# Mutating a minibinder against a phosphoesterase

The target is a phosphoesterase, or possibly one domain of it.

Target sequence: MKYLIISDLHLSKPNKIPEIIINLAKEMKGIICAGDLTSKTVLEKLKEINKNLIVVKGNCDYLDLPEYLEFKIENKKIGVIHSNQFGRGNFEKIEEFANSKKLDVLIFGHTHQPLMEKKGNLLLINPGTLTGAVSGDGTKTEKTWVILEIGKEINAKINRL

Starting binder: QRSFRLRFDPRRGAIVIEGRDGDGIVLSLSAGLRPDLDRREARRLIRSLIWQLAGLLTPRDVRRAEREEARFYREWRRWRRRHRQ

Modelled complex:
Amino acid sequence: MKYLIISDLHLSKPNKIPEIIINLAKEMKGIICAGDLTSKTVLEKLKEINKNLIVVKGNCDYLDLPEYLEFKIENKKIGVIHSNQFGRGNFEKIEEFANSKKLDVLIFGHTHQPLMEKKGNLLLINPGTLTGAVSGDGTKTEKTWVILEIGKEINAKINRL
Amino acid sequence: QRSFRLRFDPRRGAIVIEGRDGDGIVLSLSAGLRPDLDRREARRLIRSLIWQLAGLLTPRDVRRAEREEARFYREWRRWRRRHRQ
């Protein structure tokens, strides 16, 4: 099963969601968004594109969203958190959090930088910023997303526009 | 074919929504709750979780999930009293 992993859209309106993303999302089992949408109309648009939408609250979101979600797909335990709770880029605390929850995959955002890193049996995923939004530290960004495939094994790929 | 269940997990202090497809759990969604959430905040969070799963729910399943919300709130209040501060 394939999932579209996105984060840090930073859009007031959905008309700037790239068309390739809309088309991909329609073909996926679901969408997982690590937060910072940041408008209700963007949230509603994502739901229209794919009803199987999992989304957490980012630091710029003023939406009624959970801060952390944890779920199982094919006996794999997956967590989603924006990660602003740990400070920007605090990968030590992010890894510690994932291990405390015994996750197979932790999906996070906030840094606007794509990351894919395996630590033992744990896979850490940051899809980066879907729209190329500049992060708070001013670091240059690309438009990125992740395709996550879950079955017997977990496969993930960072994609760039 | 799919069934859904909303429950409170007192061991984790969490809302759990489990989707099943015949032979097993297809999706299990859980969110931890802060002990300091008031009733309105907790209700909004539960509604958000139900909304996220609404693509998997029939109107009958939505009504069932809403009935489970009342039971969840009672269990969560007991848990909150034990873990407040």

The structures and outcomes described here are computed predictions, plausible but not checked by experiment.

1. What does Q52M, written from here on as Q52→M, do together with L56→R? The binder's helical Q52 lies against target V55 and hydrogen-bonds to its backbone, while loop residue L56 grazes target N52. The variant outperforms the starting design in silico and becomes the incumbent. M52 keeps a backbone hydrogen bond to target K47 and spreads across V55, P66 and L69, while R56 finds no lasting partner. Methionine probably suits this nonpolar patch, though the two mutations are not tested separately.

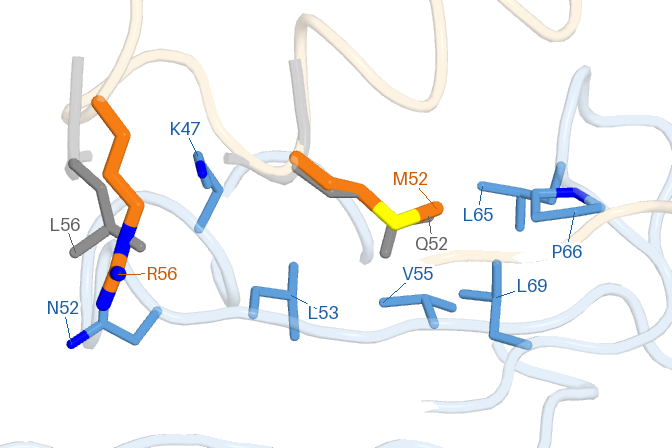
Q52→M/L56→R, with old side chains in gray, new ones in orange and target residues, including N52, V55, P66 and L69, in blue. These views use one predicted model apiece and draw its polar contacts as dashes; the description keeps to bonds found in a majority of the models.

2. How does D23→I/V26→Q fare? Binder loop residue D23 brushes target K29, and V26, on the binder's third strand, lightly meets target F71 and K72. This variant underperforms the incumbent and is dropped. I23 rests against K29, and Q26 keeps only a faint contact with K72. Removing a negative charge near a lysine may be part of the cost.

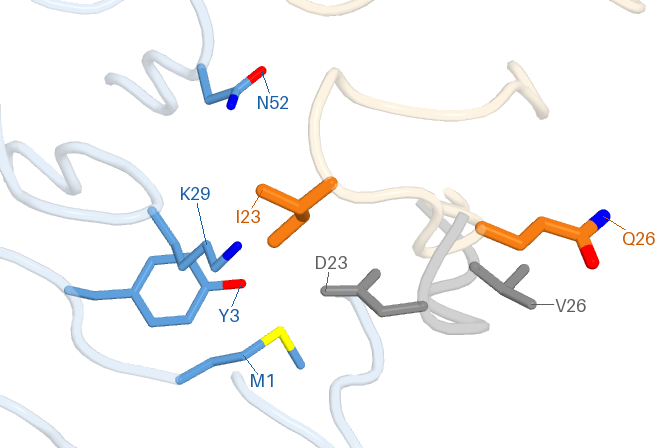
D23→I/V26→Q near target M1, Y3, K29 and N52, with the old binder overlaid on the new pose.

3. What happens with W51→M? On the binder's first helix, W51 lies against target L43, K47 and L53, and its backbone hydrogen-bonds to K47. The variant underperforms by a wide margin, so tryptophan stays. M51 holds no stable contact, and neighboring M52 loses its own bond to K47. The broad indole ring likely covers a surface that a slim, flexible methionine cannot.

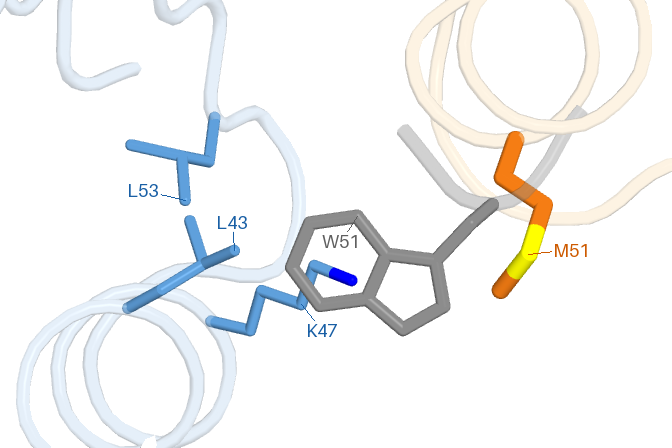
W51→M beside target L43, K47 and L53.

4. What comes of S28→V/L33→K? In the incumbent, the binder's third-strand S28 skims target E70 and F71, and loop residue L33 leans on target Y68. The pair underperforms badly in silico and is discarded. The binder shifts position: V28 now meets Y68, K33 only grazes target Q85, and binder L27 leaves target F71. Either a bulkier strand residue or the loss of leucine against the tyrosine could drive the slip.

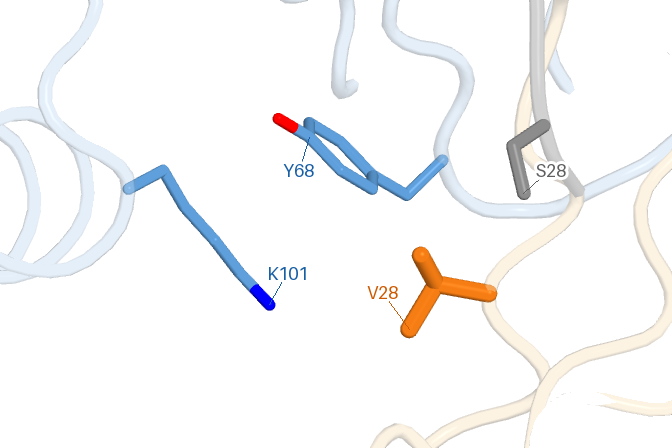
S28→V with target Y68 and K101, the old binder superimposed on the new pose.

5. What is the effect of G32→P, at the end of the binder's third strand, where glycine has no regular contact with the target? Proline outperforms the incumbent and is carried forward. Its ring sits against target Y68, and elsewhere binder R2 gains a hydrogen bond to target N52. Proline pairs well with aromatic rings and restricts the backbone, and both effects may help here.

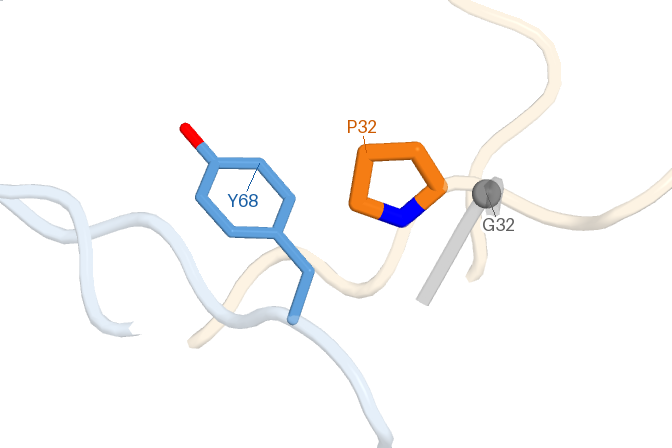
G32→P next to target Y68.

6. How does D21→E/V26→A/R40→D compare? On the binder's second strand, D21 just reaches target K51, while V26 and the helical R40 have no settled partners. The variant underperforms, leaving the incumbent in place. None of the new residues engages the target, binder L27 and L29 lose target I54, and R2 loses its bond to target N52. The cost seems indirect and cannot be assigned to one mutation.

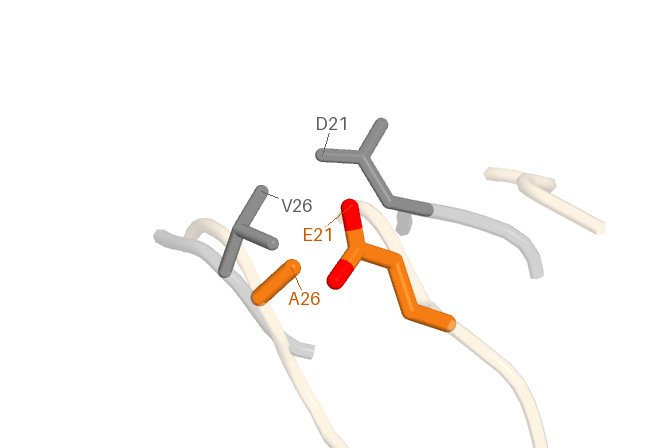
D21→E/V26→A, with the old binder overlaid on the new pose and no target residue near enough to draw.

7. What about I25→T/V26→A/A54→Q? None of these binder residues, two on the third strand and one in the loop after the first helix, contacts the target consistently. In silico, the trio outperforms the incumbent and replaces it. T25 and A26 both meet target E74, A26 and S28 form backbone-to-backbone hydrogen bonds with target E74 and K72 respectively, and Q54 brushes target K47. Binder D21 also gains a salt bridge to target K29. Longer pairing between the two strands is the likely benefit, although V26→A did not produce it in the previous combination.

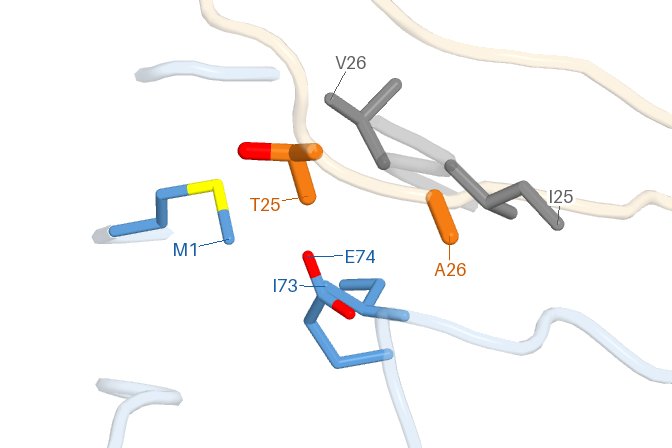
I25→T/V26→A near target M1, I73 and E74, with the old binder superimposed on the new pose.

8. What does E66→H do on the binder's second helix, where the glutamate has no lasting target contact? The variant performs about level with the incumbent and is not adopted. Histidine finds no partner either, which suggests that this position lies outside the interface.

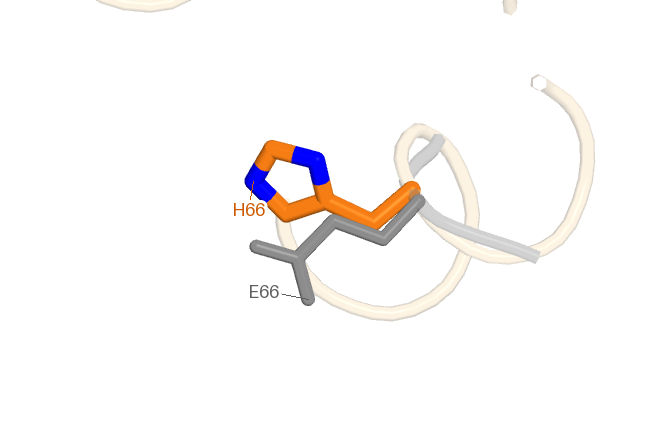
E66→H, with no target residue close enough to show.

9. How does the design respond to L27→F/L45→F? The binder's strand residue L27 sits against target F71 and I73, and helical L45 against target P66. The variant underperforms, and both leucines stay. F27 retains only F71 and F45 still meets P66, but binder A26 loses its backbone pairing with target E74, and L29 and M52 both leave target I54. One or both of the larger rings may crowd a close-fitting interface.

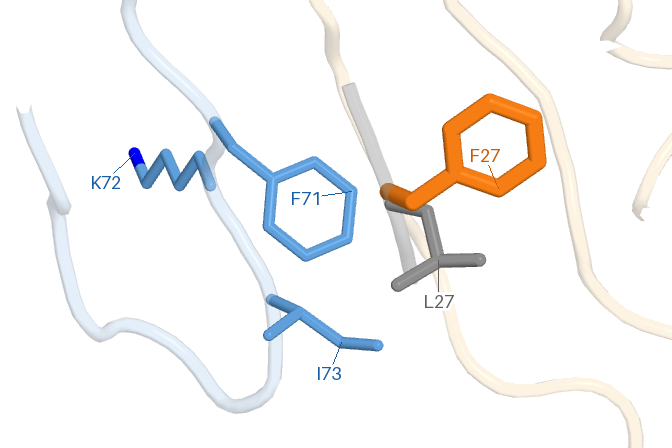
L27→F beside target F71, K72 and I73.

10. What follows from L29→M/R44→Y? Binder strand residue L29 nestles among target I54, L69 and F71, while R44 on the first helix forms a salt bridge with target D64. This pair heavily underperforms the incumbent and is set aside. M29 misses I54, and Y44 touches D64 without the charge pairing. Along the strand, binder L27 loses target F71 and I73, and A26 its backbone pairing with target E74. A poorer nonpolar fit, the missing salt bridge or both could be responsible.

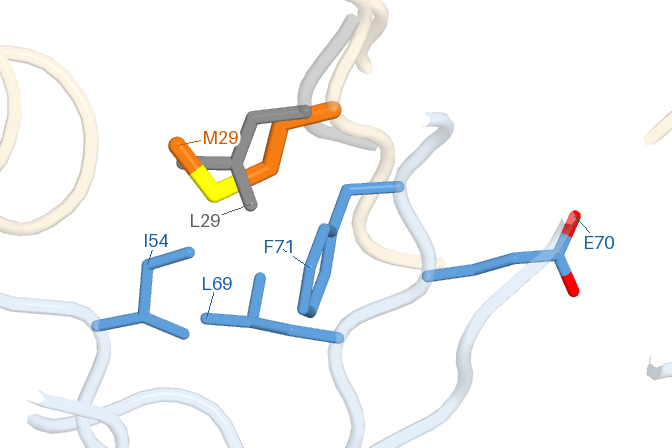
L29→M among target I54, L69, E70 and F71.

11. Where does P10→S/R56→I lead? Both sit in binder loops: P10 has no stable target contact, while R56 hydrogen-bonds to target Y3, rests on N52 and lies near the like-charged K29. The variant outperforms in silico and becomes the incumbent. S10 stays unengaged, but the backbones of binder G55 and I56 now hydrogen-bond to target N52. Relief of charge repulsion may let this loop settle, though a contribution from S10 cannot be excluded.

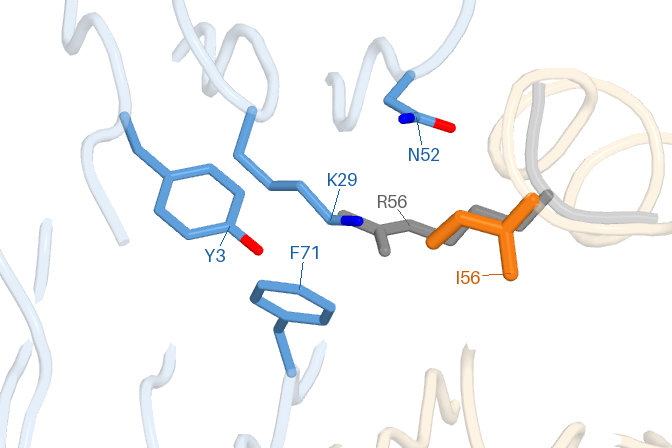
R56→I near target Y3, K29, N52 and F71.

12. What does Q1→P/L27→I bring? Q1, at the binder's N-terminus, has no regular partner, and L27 contacts target F71 and I73. The result is roughly a tie, so the incumbent stands. P1 remains free, I27 keeps F71 but not I73, and a salt bridge appears between binder R44 and target D64. Isoleucine seems a workable substitute of the same size.

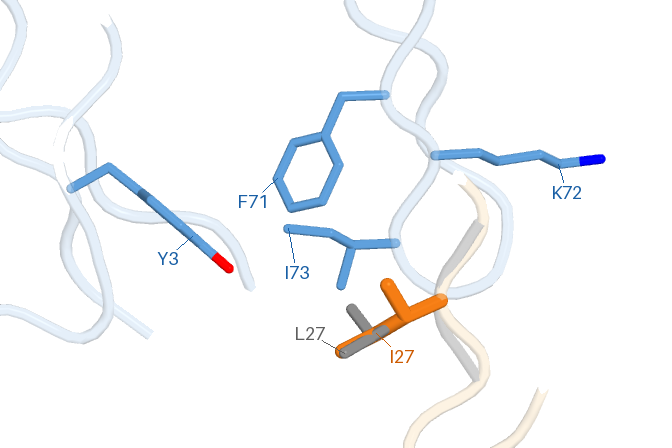
L27→I with target Y3, F71, K72 and I73.

13. How does A26→L/A31→S play out on the binder's third strand? A26 lies against target E74 and pairs with its backbone, while A31 skims target Y68 and L69. The variant underperforms by a large margin and is dropped. S31 gains a hydrogen bond to the Y68 backbone, but L26 only grazes target K72, and both it and T25 lose E74. Binder M52 also loses its backbone pairing with target L53. This end of the strand appears to peel away, and either mutation could be the cause.

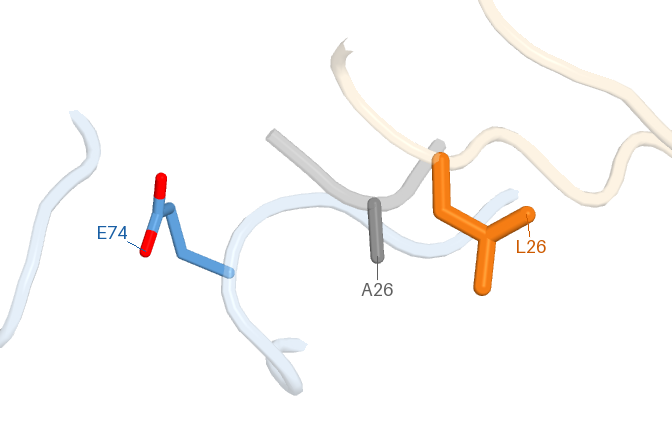
A26→L beside target E74.

14. What happens when two earlier mutations meet in L27→I/E66→H? Binder L27 rests on target F71 and I73, and E66 lacks a target partner. The combination about matches the incumbent and is not kept. I27 again holds F71 alone and H66 stays unengaged, consistent with a conservative swap plus a change away from the interface.

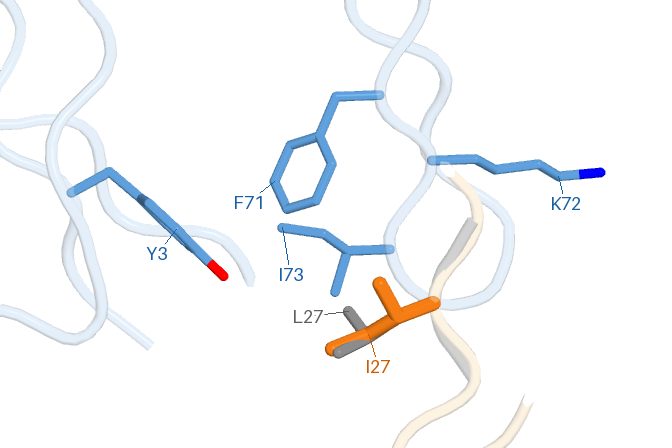
L27→I near target Y3, F71, K72 and I73.

15. What is the result of A26→R/S28→A? These binder strand residues pair through their backbones with target E74 and K72, respectively. In silico the variant is on a par with the incumbent, which is retained. Both pairings survive, and R26 adds a salt bridge to E74 with no evident net benefit. Since arginine fits, small size is apparently not required at position 26, and the backbone bonds probably matter more.

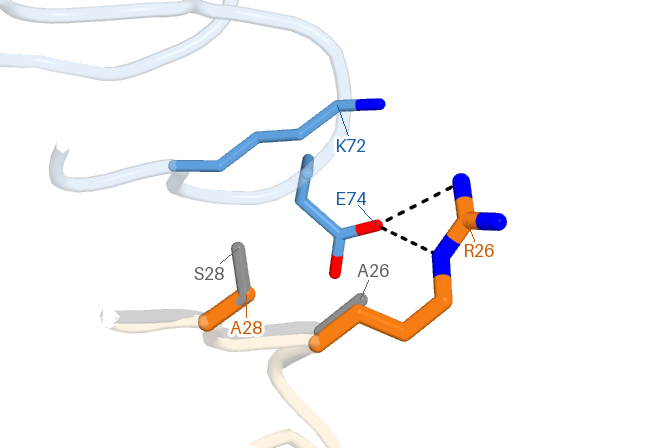
A26→R/S28→A opposite target K72 and E74.

16. How does T25→V/L53→M do? The binder's strand residue T25 touches target M1 and E74, and helical L53 lightly meets target K47 and N52. The variant underperforms and is left behind. V25 adds a contact with target I73, but M53 has no stable partner, binder M52 loses its backbone pairing with target L53, and binder Q54 leaves K47. Losses around the helix end may outweigh the extra strand contact.

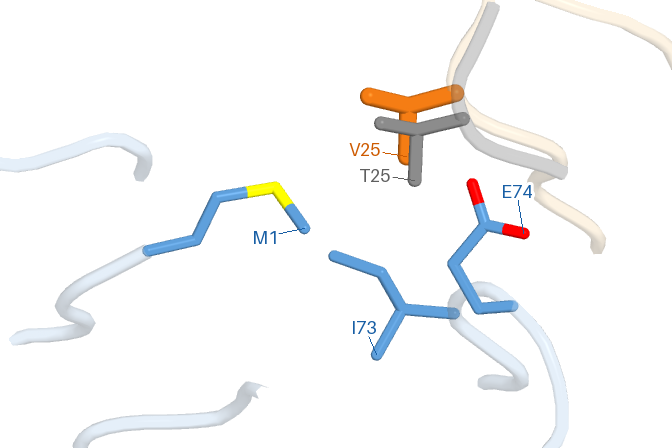
T25→V beside target M1, I73 and E74.

17. What does L27→I do alone, replacing the binder leucine that lies against target F71 and I73? It runs about even with the incumbent, so leucine stays. I27 keeps F71 and gives up I73, and the salt bridge from binder R44 to target D64 shows up again. The I73 contact therefore looks dispensable, and its loss alone is unlikely to explain the phenylalanine variant's result.

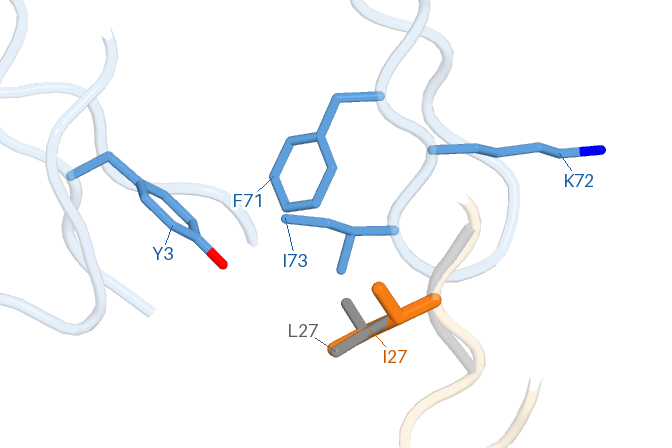
L27→I alongside target Y3, F71, K72 and I73.

The best design overall is variant 11, which carries P10→S/I25→T/V26→A/G32→P/Q52→M/A54→Q/L56→I relative to the start. It far outperforms the starting binder in silico, and its interface is predicted with confidence.

Final binder: QRSFRLRFDSRRGAIVIEGRDGDGTALSLSAPLRPDLDRREARRLIRSLIWMLQGILTPRDVRRAEREEARFYREWRRWRRRHRQ

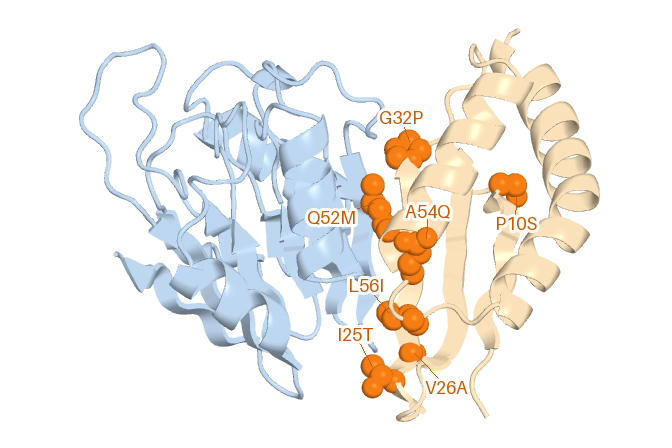
The final complex, with the target in pale blue, the binder in pale orange and the side chains that differ from the start as orange spheres.

The predictions favor a binder that lays a strand along the target's own, with binder positions 26, 28 and 30 pairing backbone to backbone with target E74, K72 and E70. Side chains have some latitude here: alanine or arginine serves at 26, and serine or alanine at 28. Between them, the preference is for medium-sized aliphatic residues, with leucine or isoleucine at 27 against target F71 and leucine at 29 against target I54, L69 and F71. Threonine at 25 meets target M1 and E74 at one end of the strand, and proline at 32 meets target Y68 at the other.

On the binder's first helix, the predictions strongly favor the large aromatic W51 over target L43, K47 and L53. Beside it, M52 covers the nonpolar patch of target L53, I54, V55, P66 and L69, and binder L45 also leans on P66. The following loop, with an uncharged residue at 56, offers its backbone to target N52. Binder R12 and D21 complement the charges of target E70 and K29.

The clearest thing to avoid is trading W51 for methionine. On the less direct evidence of combined mutations, the predictions also disfavor phenylalanines at binder positions 27 and 45 together, a positive charge near target K29, and changes that shift the paired strand or pull it off target E74, even when they add contacts elsewhere.